The target was the dehydratase medium subunit from Actinomycetes: MHDRRADRARRGRPTIVVRYDLDQSDPRLVREIHAGMEEEGVPFRTEPAHGDHSHGDHRGNNDHGGEAAALAYAAAQASALDVGVGVDAHGTVCVHHAKLPPAAPVLTGPASAARVLGHNAARIVVGLPLRPLPAP

The starting binder was a nanobody, numbered sequentially along its chain: QVQLQESGGGLVQPGGSLRLSCAASGSLFRMSVMGWYRQVPGKERELVATINIDGGTFFADSARGRFTISRGNAKNTVYLQMNNLKPEDTAVYYCWSFTVLRHIKETWGQGTQVTVSS

In silico complex, binder last:
Amino acid sequence: MHDRRADRARRGRPTIVVRYDLDQSDPRLVREIHAGMEEEGVPFRTEPAHGDHSHGDHRGNNDHGGEAAALAYAAAQASALDVGVGVDAHGTVCVHHAKLPPAAPVLTGPASAARVLGHNAARIVVGLPLRPLPAP
Amino acid sequence: QVQLQESGGGLVQPGGSLRLSCAASGSLFRMSVMGWYRQVPGKERELVATINIDGGTFFADSARGRFTISRGNAKNTVYLQMNNLKPEDTAVYYCWSFTVLRHIKETWGQGTQVTVSS
């Protein structure tokens, strides 16, 4: 399995990976994330995920998108660009990097910030300053 | 590059409080995930808390409900407020950063001792 994944990465265009929870019902949310990355010109691919709750993973309410962080971390690990975006069932969006600890994403934000979070995922790849999220 | 200097450690009685500070030098503080690890001799470092670029936080189970983390971007400083301290919180606490601008870079402070004993 590892050889096939490595072969695909070598043969295909490197992308940011977006993983979204199948229970997230609003397709506009993922579309806004895509728009942010498209506007920065960084390629991406998107895949659905079950809301997989790893054993031993604590989901206490101190984590601003703990499920989203787990999805984003898995996406970052699958990304040849080392950047992943996760969207949980509640619409929380998380941007992660493959070299961070799993519980420590780069950014976490609400659905209303989805487009800026897509921009920032791309900006991590190219090394540009991140855009601030809109103030409430 | 970012350099980190911790302060605020010390000796405190059980049930007491301490506030750790981590002053970051350098212009990249705003583009860094910040956090705290701790280490007891003979054990691996463990993540205690993080605060991401947007202010989102994470706490280890041992810290949740007792510790808070915040960042003062004007002062390039991260704070760990530790309340209701227990003897098992005794450790060296390390400030940690992960910078995402231009070059991905992990940086560690030198550590500050926290001792909780009667």

All structures and effects on binding were computed rather than measured.

The first design, F98W/L101M, changed two CDR3 residues: F98, which lay against target H97, K99 and L100, and L101, which touched target L128 and P129. The predicted effect was weaker binding, and the starting nanobody remained the running best. W98 traded target K99 for V106, while M101 reached only target G127. Either the bulkier ring or the lost contacts at position 101 could have been responsible.

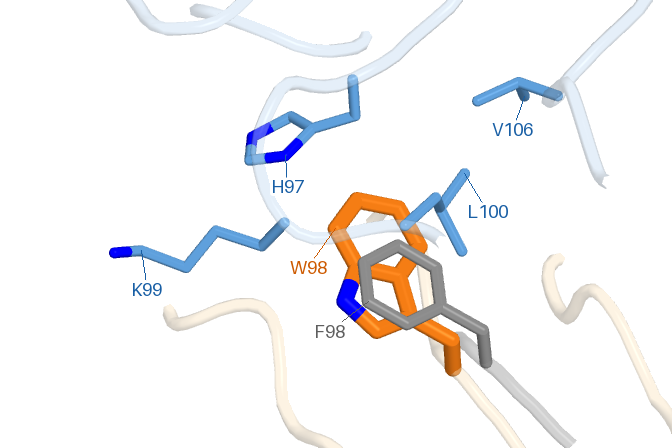
F98W near target H97, K99, L100 and V106, with the old side chain gray, the new one orange and target residues blue. Throughout, dashed lines are the polar contacts of just the one model drawn; some don't hold up in repeat predictions, and the text doesn't count them.

F58G/F59P altered CDR2, where F58 touched target A103 and F59 made no steady contact. With these swaps installed, the nanobody was predicted to be a roughly equivalent binder, and neither was kept. Neither new residue engaged the target, suggesting that the F58 contact contributed little.

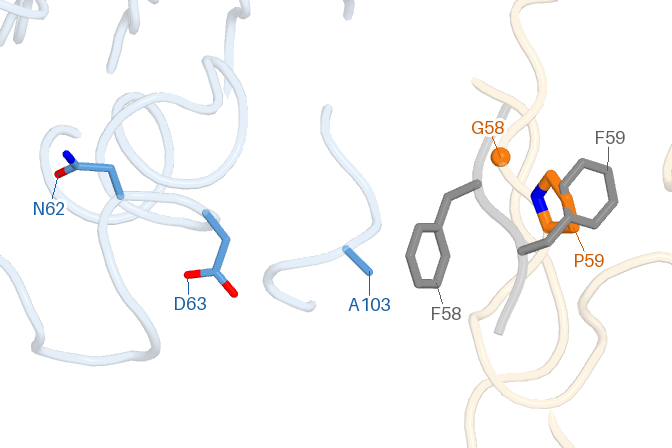
F58G/F59P near target N62, D63 and A103.

F58Y/L101Y placed tyrosines at the residue touching target A103 and the one touching target L128 and P129. The modelled hold on the target tightened, and this design became the running best. Y58 still met A103, while Y101 kept both of the old contacts and added target G127. A broad ring may suit this glycine- and proline-containing loop, although the two swaps were not separated.

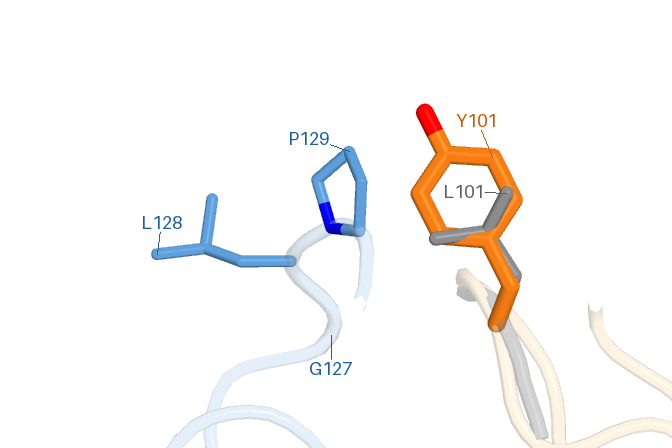
L101Y near target G127, L128 and P129.

I53A/F98L shortened two hydrophobic side chains. I53 in CDR2 touched target L107 and formed a backbone hydrogen bond with target V106, while F98 lay against target H97, K99 and L100. The predicted effect was much weaker binding, and both swaps were dropped. No reliable bound structure emerged, so the loss of hydrophobic surface was only a plausible cause.

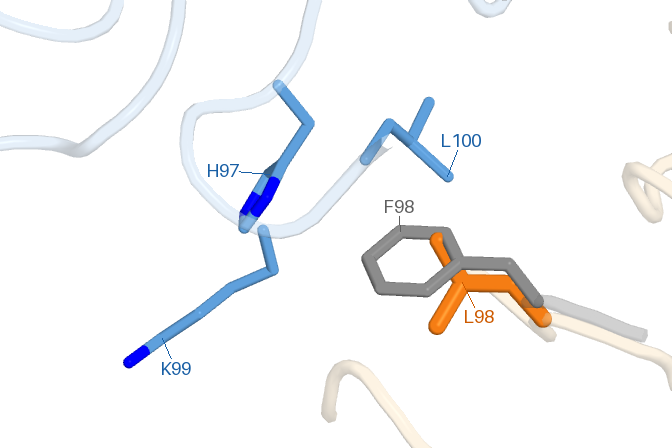
F98L near target H97, K99 and L100.

D54N replaced a CDR2 aspartate that touched target L107 and L133. With it installed, the nanobody was predicted to be a superior binder and became the running best. N54 kept both contacts and formed a hydrogen bond with the backbone of target T108. Binder N52 also gained a hydrogen bond to T108 and a contact with L107. A neutral amide probably suited the leucines better than a charge did, and unlike a carboxylate it could donate hydrogen bonds.

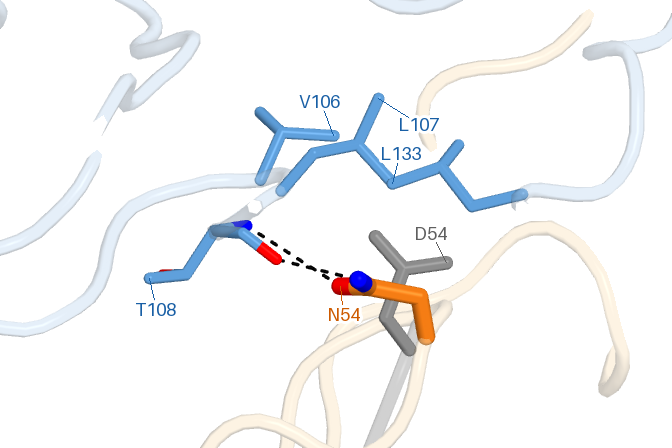
D54N near target V106, L107, T108 and L133.

F98Y/Y101R added a hydroxyl to the ring facing target H97, K99 and L100, and replaced the ring covering target G127, L128 and P129. The modelled hold loosened greatly, so the running best stood. Y98 lost H97, R101 found no stable partner, and binder M31 lost target P129. New contacts from binder T50 and Y58 apparently did not offset the damage at these two CDR3 sites.

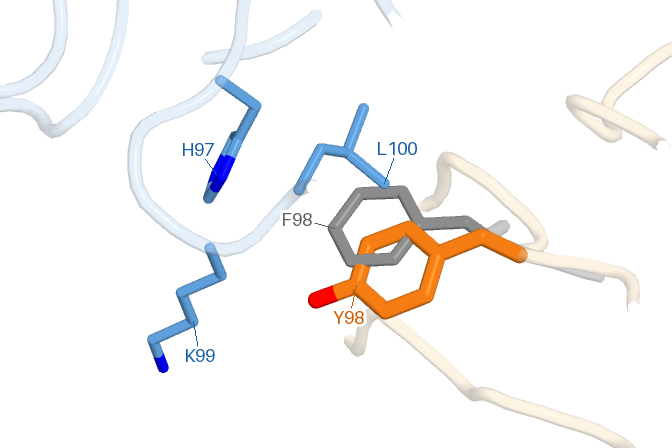
F98Y near target H97, K99 and L100.

I53K/V100Y changed I53, which in the running best touched target V106, L107 and L130, and CDR3 V100, which touched target V106 and I124. The computed effect was far weaker binding, and the pair was discarded. K53 lost V106, including the backbone hydrogen bond, and Y100 traded I124 for L130. Binder N52 also lost its bond to target T108. Either the charge or the added bulk may have disturbed the fit against this hydrophobic surface.

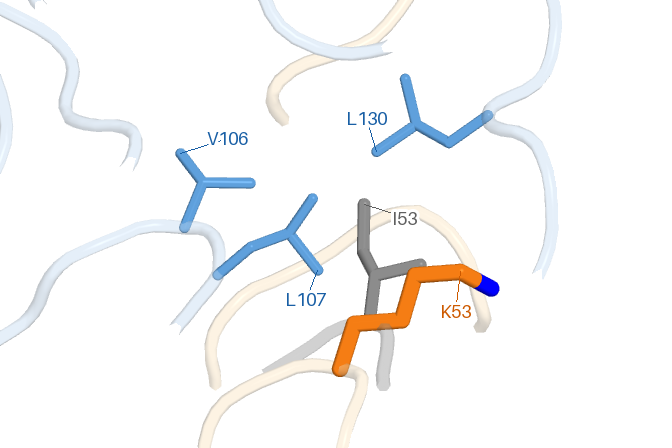
I53K near target V106, L107 and L130.

N54R/Y101W enlarged the residue bonded to target T108 and the ring over target G127, L128 and P129. With these swaps installed, the nanobody was predicted to be a markedly inferior binder, and neither was retained. W101 kept the loop contacts and added a hydrogen bond to the G127 backbone. R54 still touched target L107 and L133, but the bonds from binder positions 52 and 54 to T108 both disappeared. That loss was a plausible cause, although tryptophan could not be ruled out.

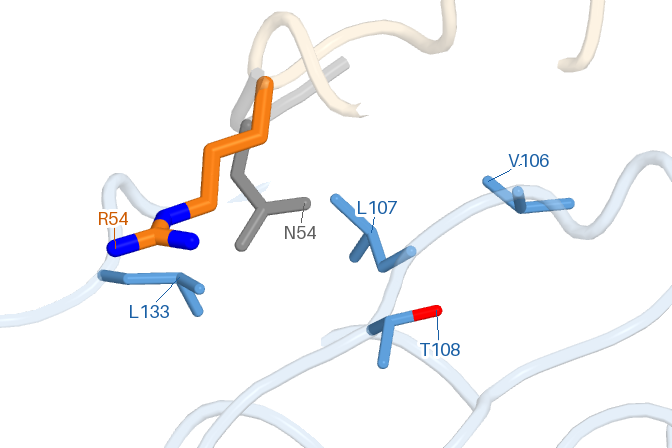
N54R near target V106, L107, T108 and L133.

Y58W enlarged the ring touching target A103. The modelled hold was essentially unchanged, and Y58 stayed. W58 likewise touched only A103, so its extra surface apparently found nothing more to cover.

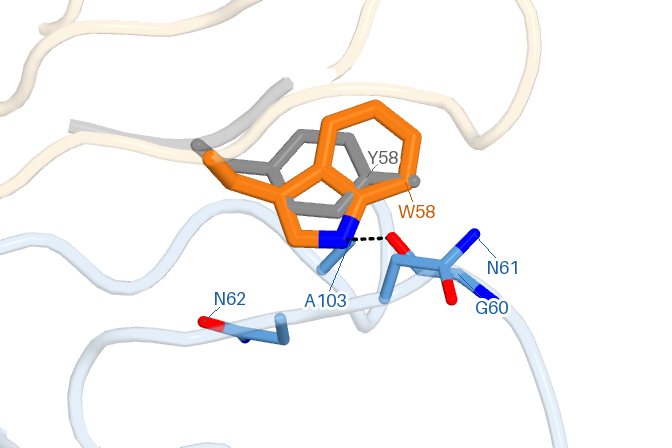
Y58W near target G60, N61, N62 and A103.

Y58R/F98Y changed the same A103 contact together with the phenylalanine against target H97, K99 and L100. The predicted effect was much weaker binding, leaving the running best in place. R58 formed a hydrogen bond with the A103 backbone and touched target P105. Y98 bonded to the K99 backbone but again lost H97. The new bonds evidently were not enough, and suspicion fell on F98Y as the swap shared with an earlier large loss, though it was never tested alone.

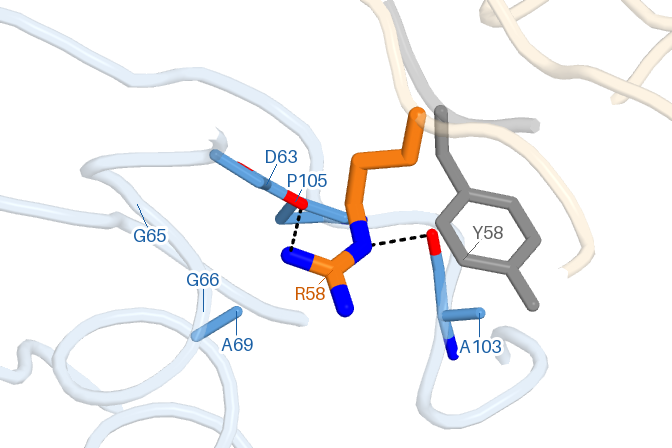
Y58R near target D63, A69, A103 and P105.

T50H/Y101F replaced a CDR2 threonine touching target A104 and removed the hydroxyl from the ring over target G127, L128 and P129. With both installed, the nanobody was predicted to be a far inferior binder, and they were set aside. H50 reached target P101 as well as A104, but F101 lost G127 and binder F98 lost target H97. The larger histidine may have shifted the binder, or the tyrosine hydroxyl may have mattered.

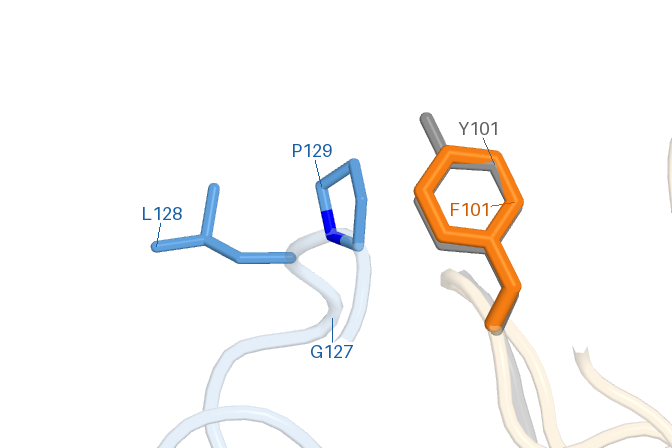
Y101F near target G127, L128 and P129.

G56V/H103I changed one residue in CDR2 and one in CDR3, neither of which had steady contact with the target. The modelled hold tightened, making this design the running best. V56 now rested against target T108, while I103 remained out of contact and binder N52 lost target L107. The added nonpolar contact beside the T108 hydrogen bonds was the simplest explanation, but an indirect effect of H103I was also possible.

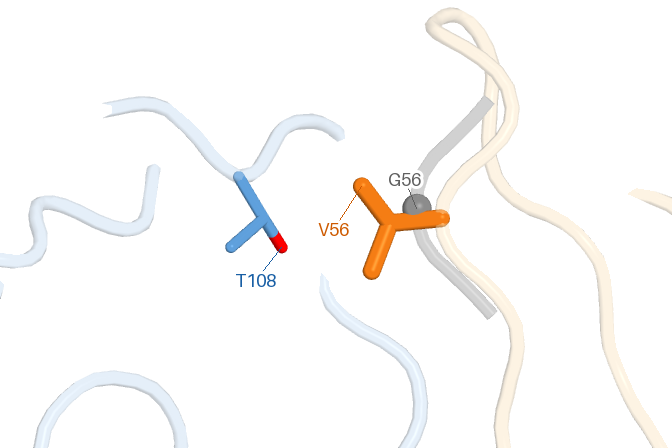
G56V near target T108.

W96L replaced the CDR3 tryptophan lying against target L100 and P101. The expected effect was weaker binding, and W96 was kept. L96 made no lasting contact. Binder F98 lost target H97 and K99 while picking up P101, and binder V33 and I104 also changed contacts. The large indole probably both covered this patch and positioned its neighbours.

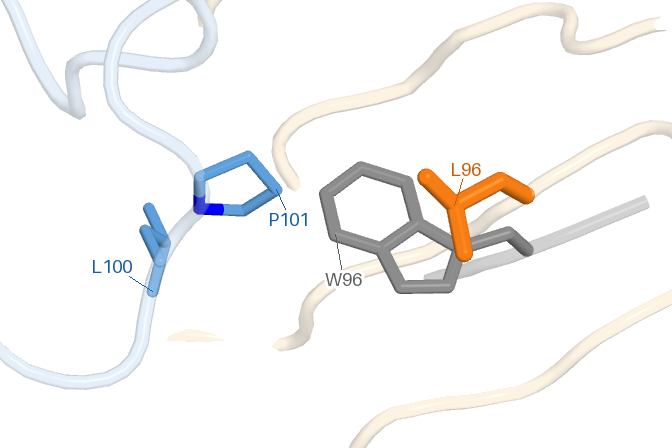
W96L near target L100 and P101.

Y58L/Y101D removed the rings facing target A103 and target G127, L128 and P129. With these swaps installed, the nanobody was predicted to be a much poorer binder, and the running best was unchanged. L58 kept A103 and added target D63 and P105, whereas D101 only grazed L128 and P129. Binder V100 also lost target I124. Since position 58 had tolerated other changes, the short, charged aspartate against a nonpolar loop was the likelier cause.

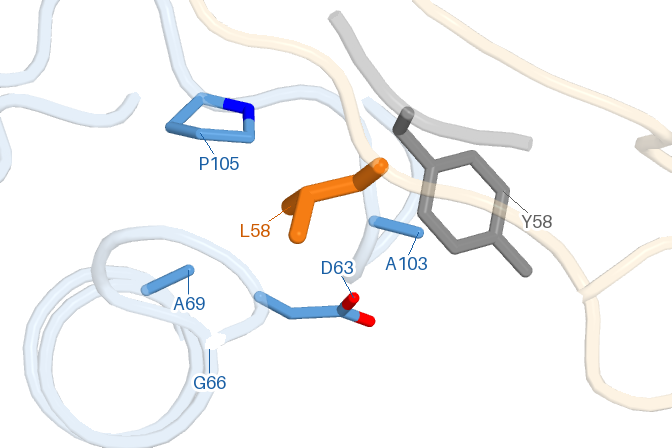
Y58L near target D63, A69, A103 and P105.

M31Q replaced a CDR1 methionine touching target P129 and L130. The modelled hold stayed about the same, and the swap was not carried forward. Q31 preserved both contacts and added a hydrogen bond to the L130 backbone. That bond may simply have offset the cost of removing water from a polar side chain.

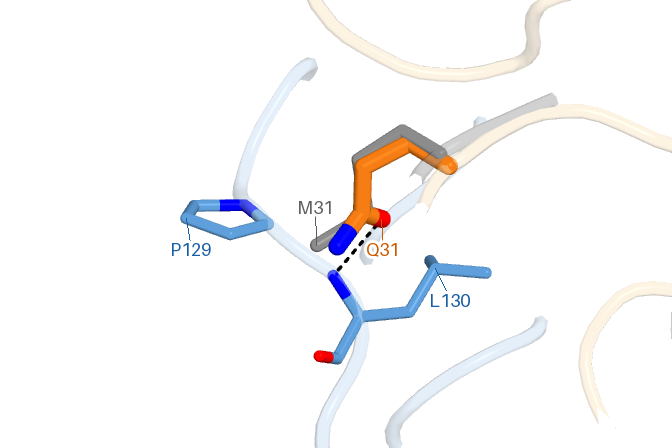
M31Q near target P129 and L130.

V100Y, now on its own, enlarged the valine touching target V106 and I124. The predicted effect was far weaker binding, so V100 stayed. Y100 kept I124 but traded V106 for L130, and binder M31 lost both target P129 and L130. The ring was probably too large for the site and displaced M31. This swap alone could have accounted for the I53K/V100Y result.

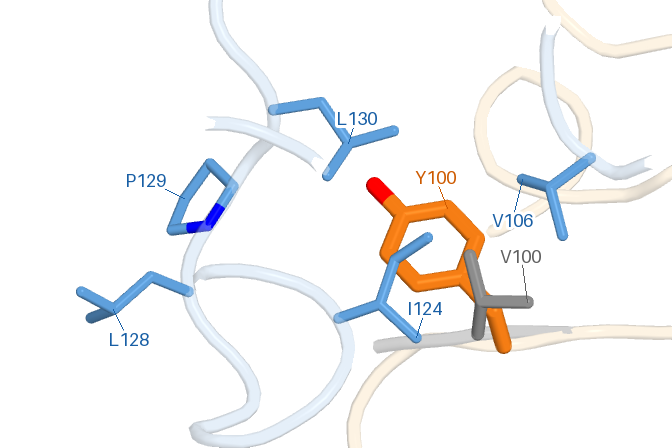
V100Y near target V106, I124, P129 and L130.

F98L, also on its own, removed the ring against target H97, K99 and L100. With it installed, the nanobody was predicted to be a greatly inferior binder, and F98 was retained. L98 touched only L100. Leucine apparently could not span the patch, and the tryptophan and tyrosine variants had each lost a contact there too, suggesting a need for the particular shape of phenylalanine.

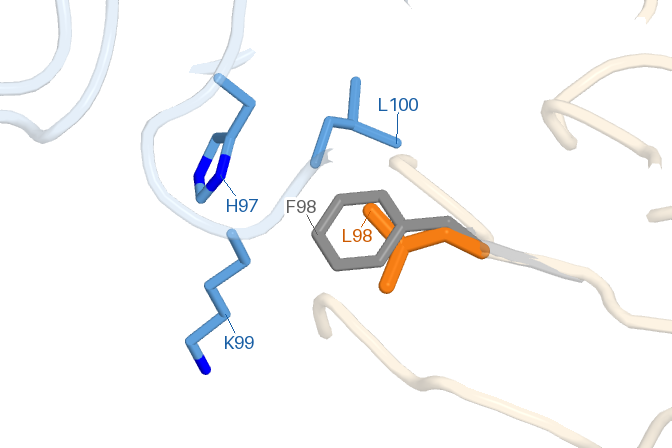
F98L near target H97, K99 and L100.

The best design overall carried D54N/G56V/F58Y/L101Y/H103I and was predicted to bind far better than the starting nanobody, through a confidently modelled interface: QVQLQESGGGLVQPGGSLRLSCAASGSLFRMSVMGWYRQVPGKERELVATININGVTYFADSARGRFTISRGNAKNTVYLQMNNLKPEDTAVYYCWSFTVYRIIKETWGQGTQVTVSS

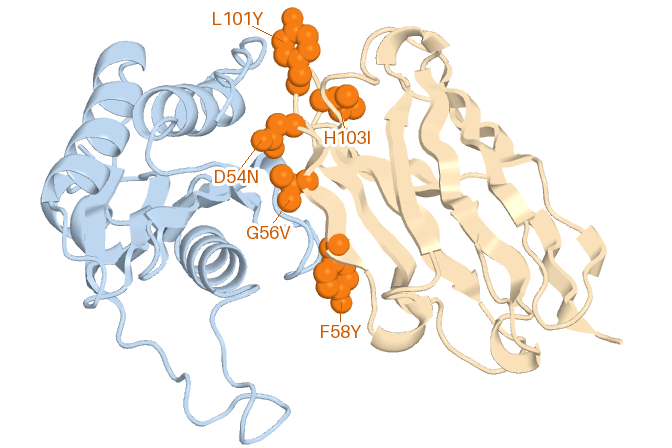
The final complex, with the target pale blue, the binder pale orange and side chains that differ from the start shown as orange spheres.

The predictions favored a closely fitted, mostly hydrophobic CDR3: tryptophan at 96 against target L100 and P101, phenylalanine at 98 across target H97, K99 and L100, and a compact valine at 100 against target V106 and I124. Tyrosine at 101 appeared to suit target G127, L128 and P129, though it was only tested alongside other swaps. In CDR2, they favored neutral amides at 52 and 54 bonded to target T108. The best design also retained I53 with its backbone bond to target V106 and placed a small hydrophobic residue at 56 beside T108. Binder positions 31 and 58 tolerated some variation.

The predictions argued against replacing the rings at 96 or 98 with leucine and against adding bulk at 100. Less certainly, they disfavored larger rings at 98 and charged side chains at 53, 54 or 101. Extra hydrogen bonds brought no predicted gain in designs that also gave up established contacts.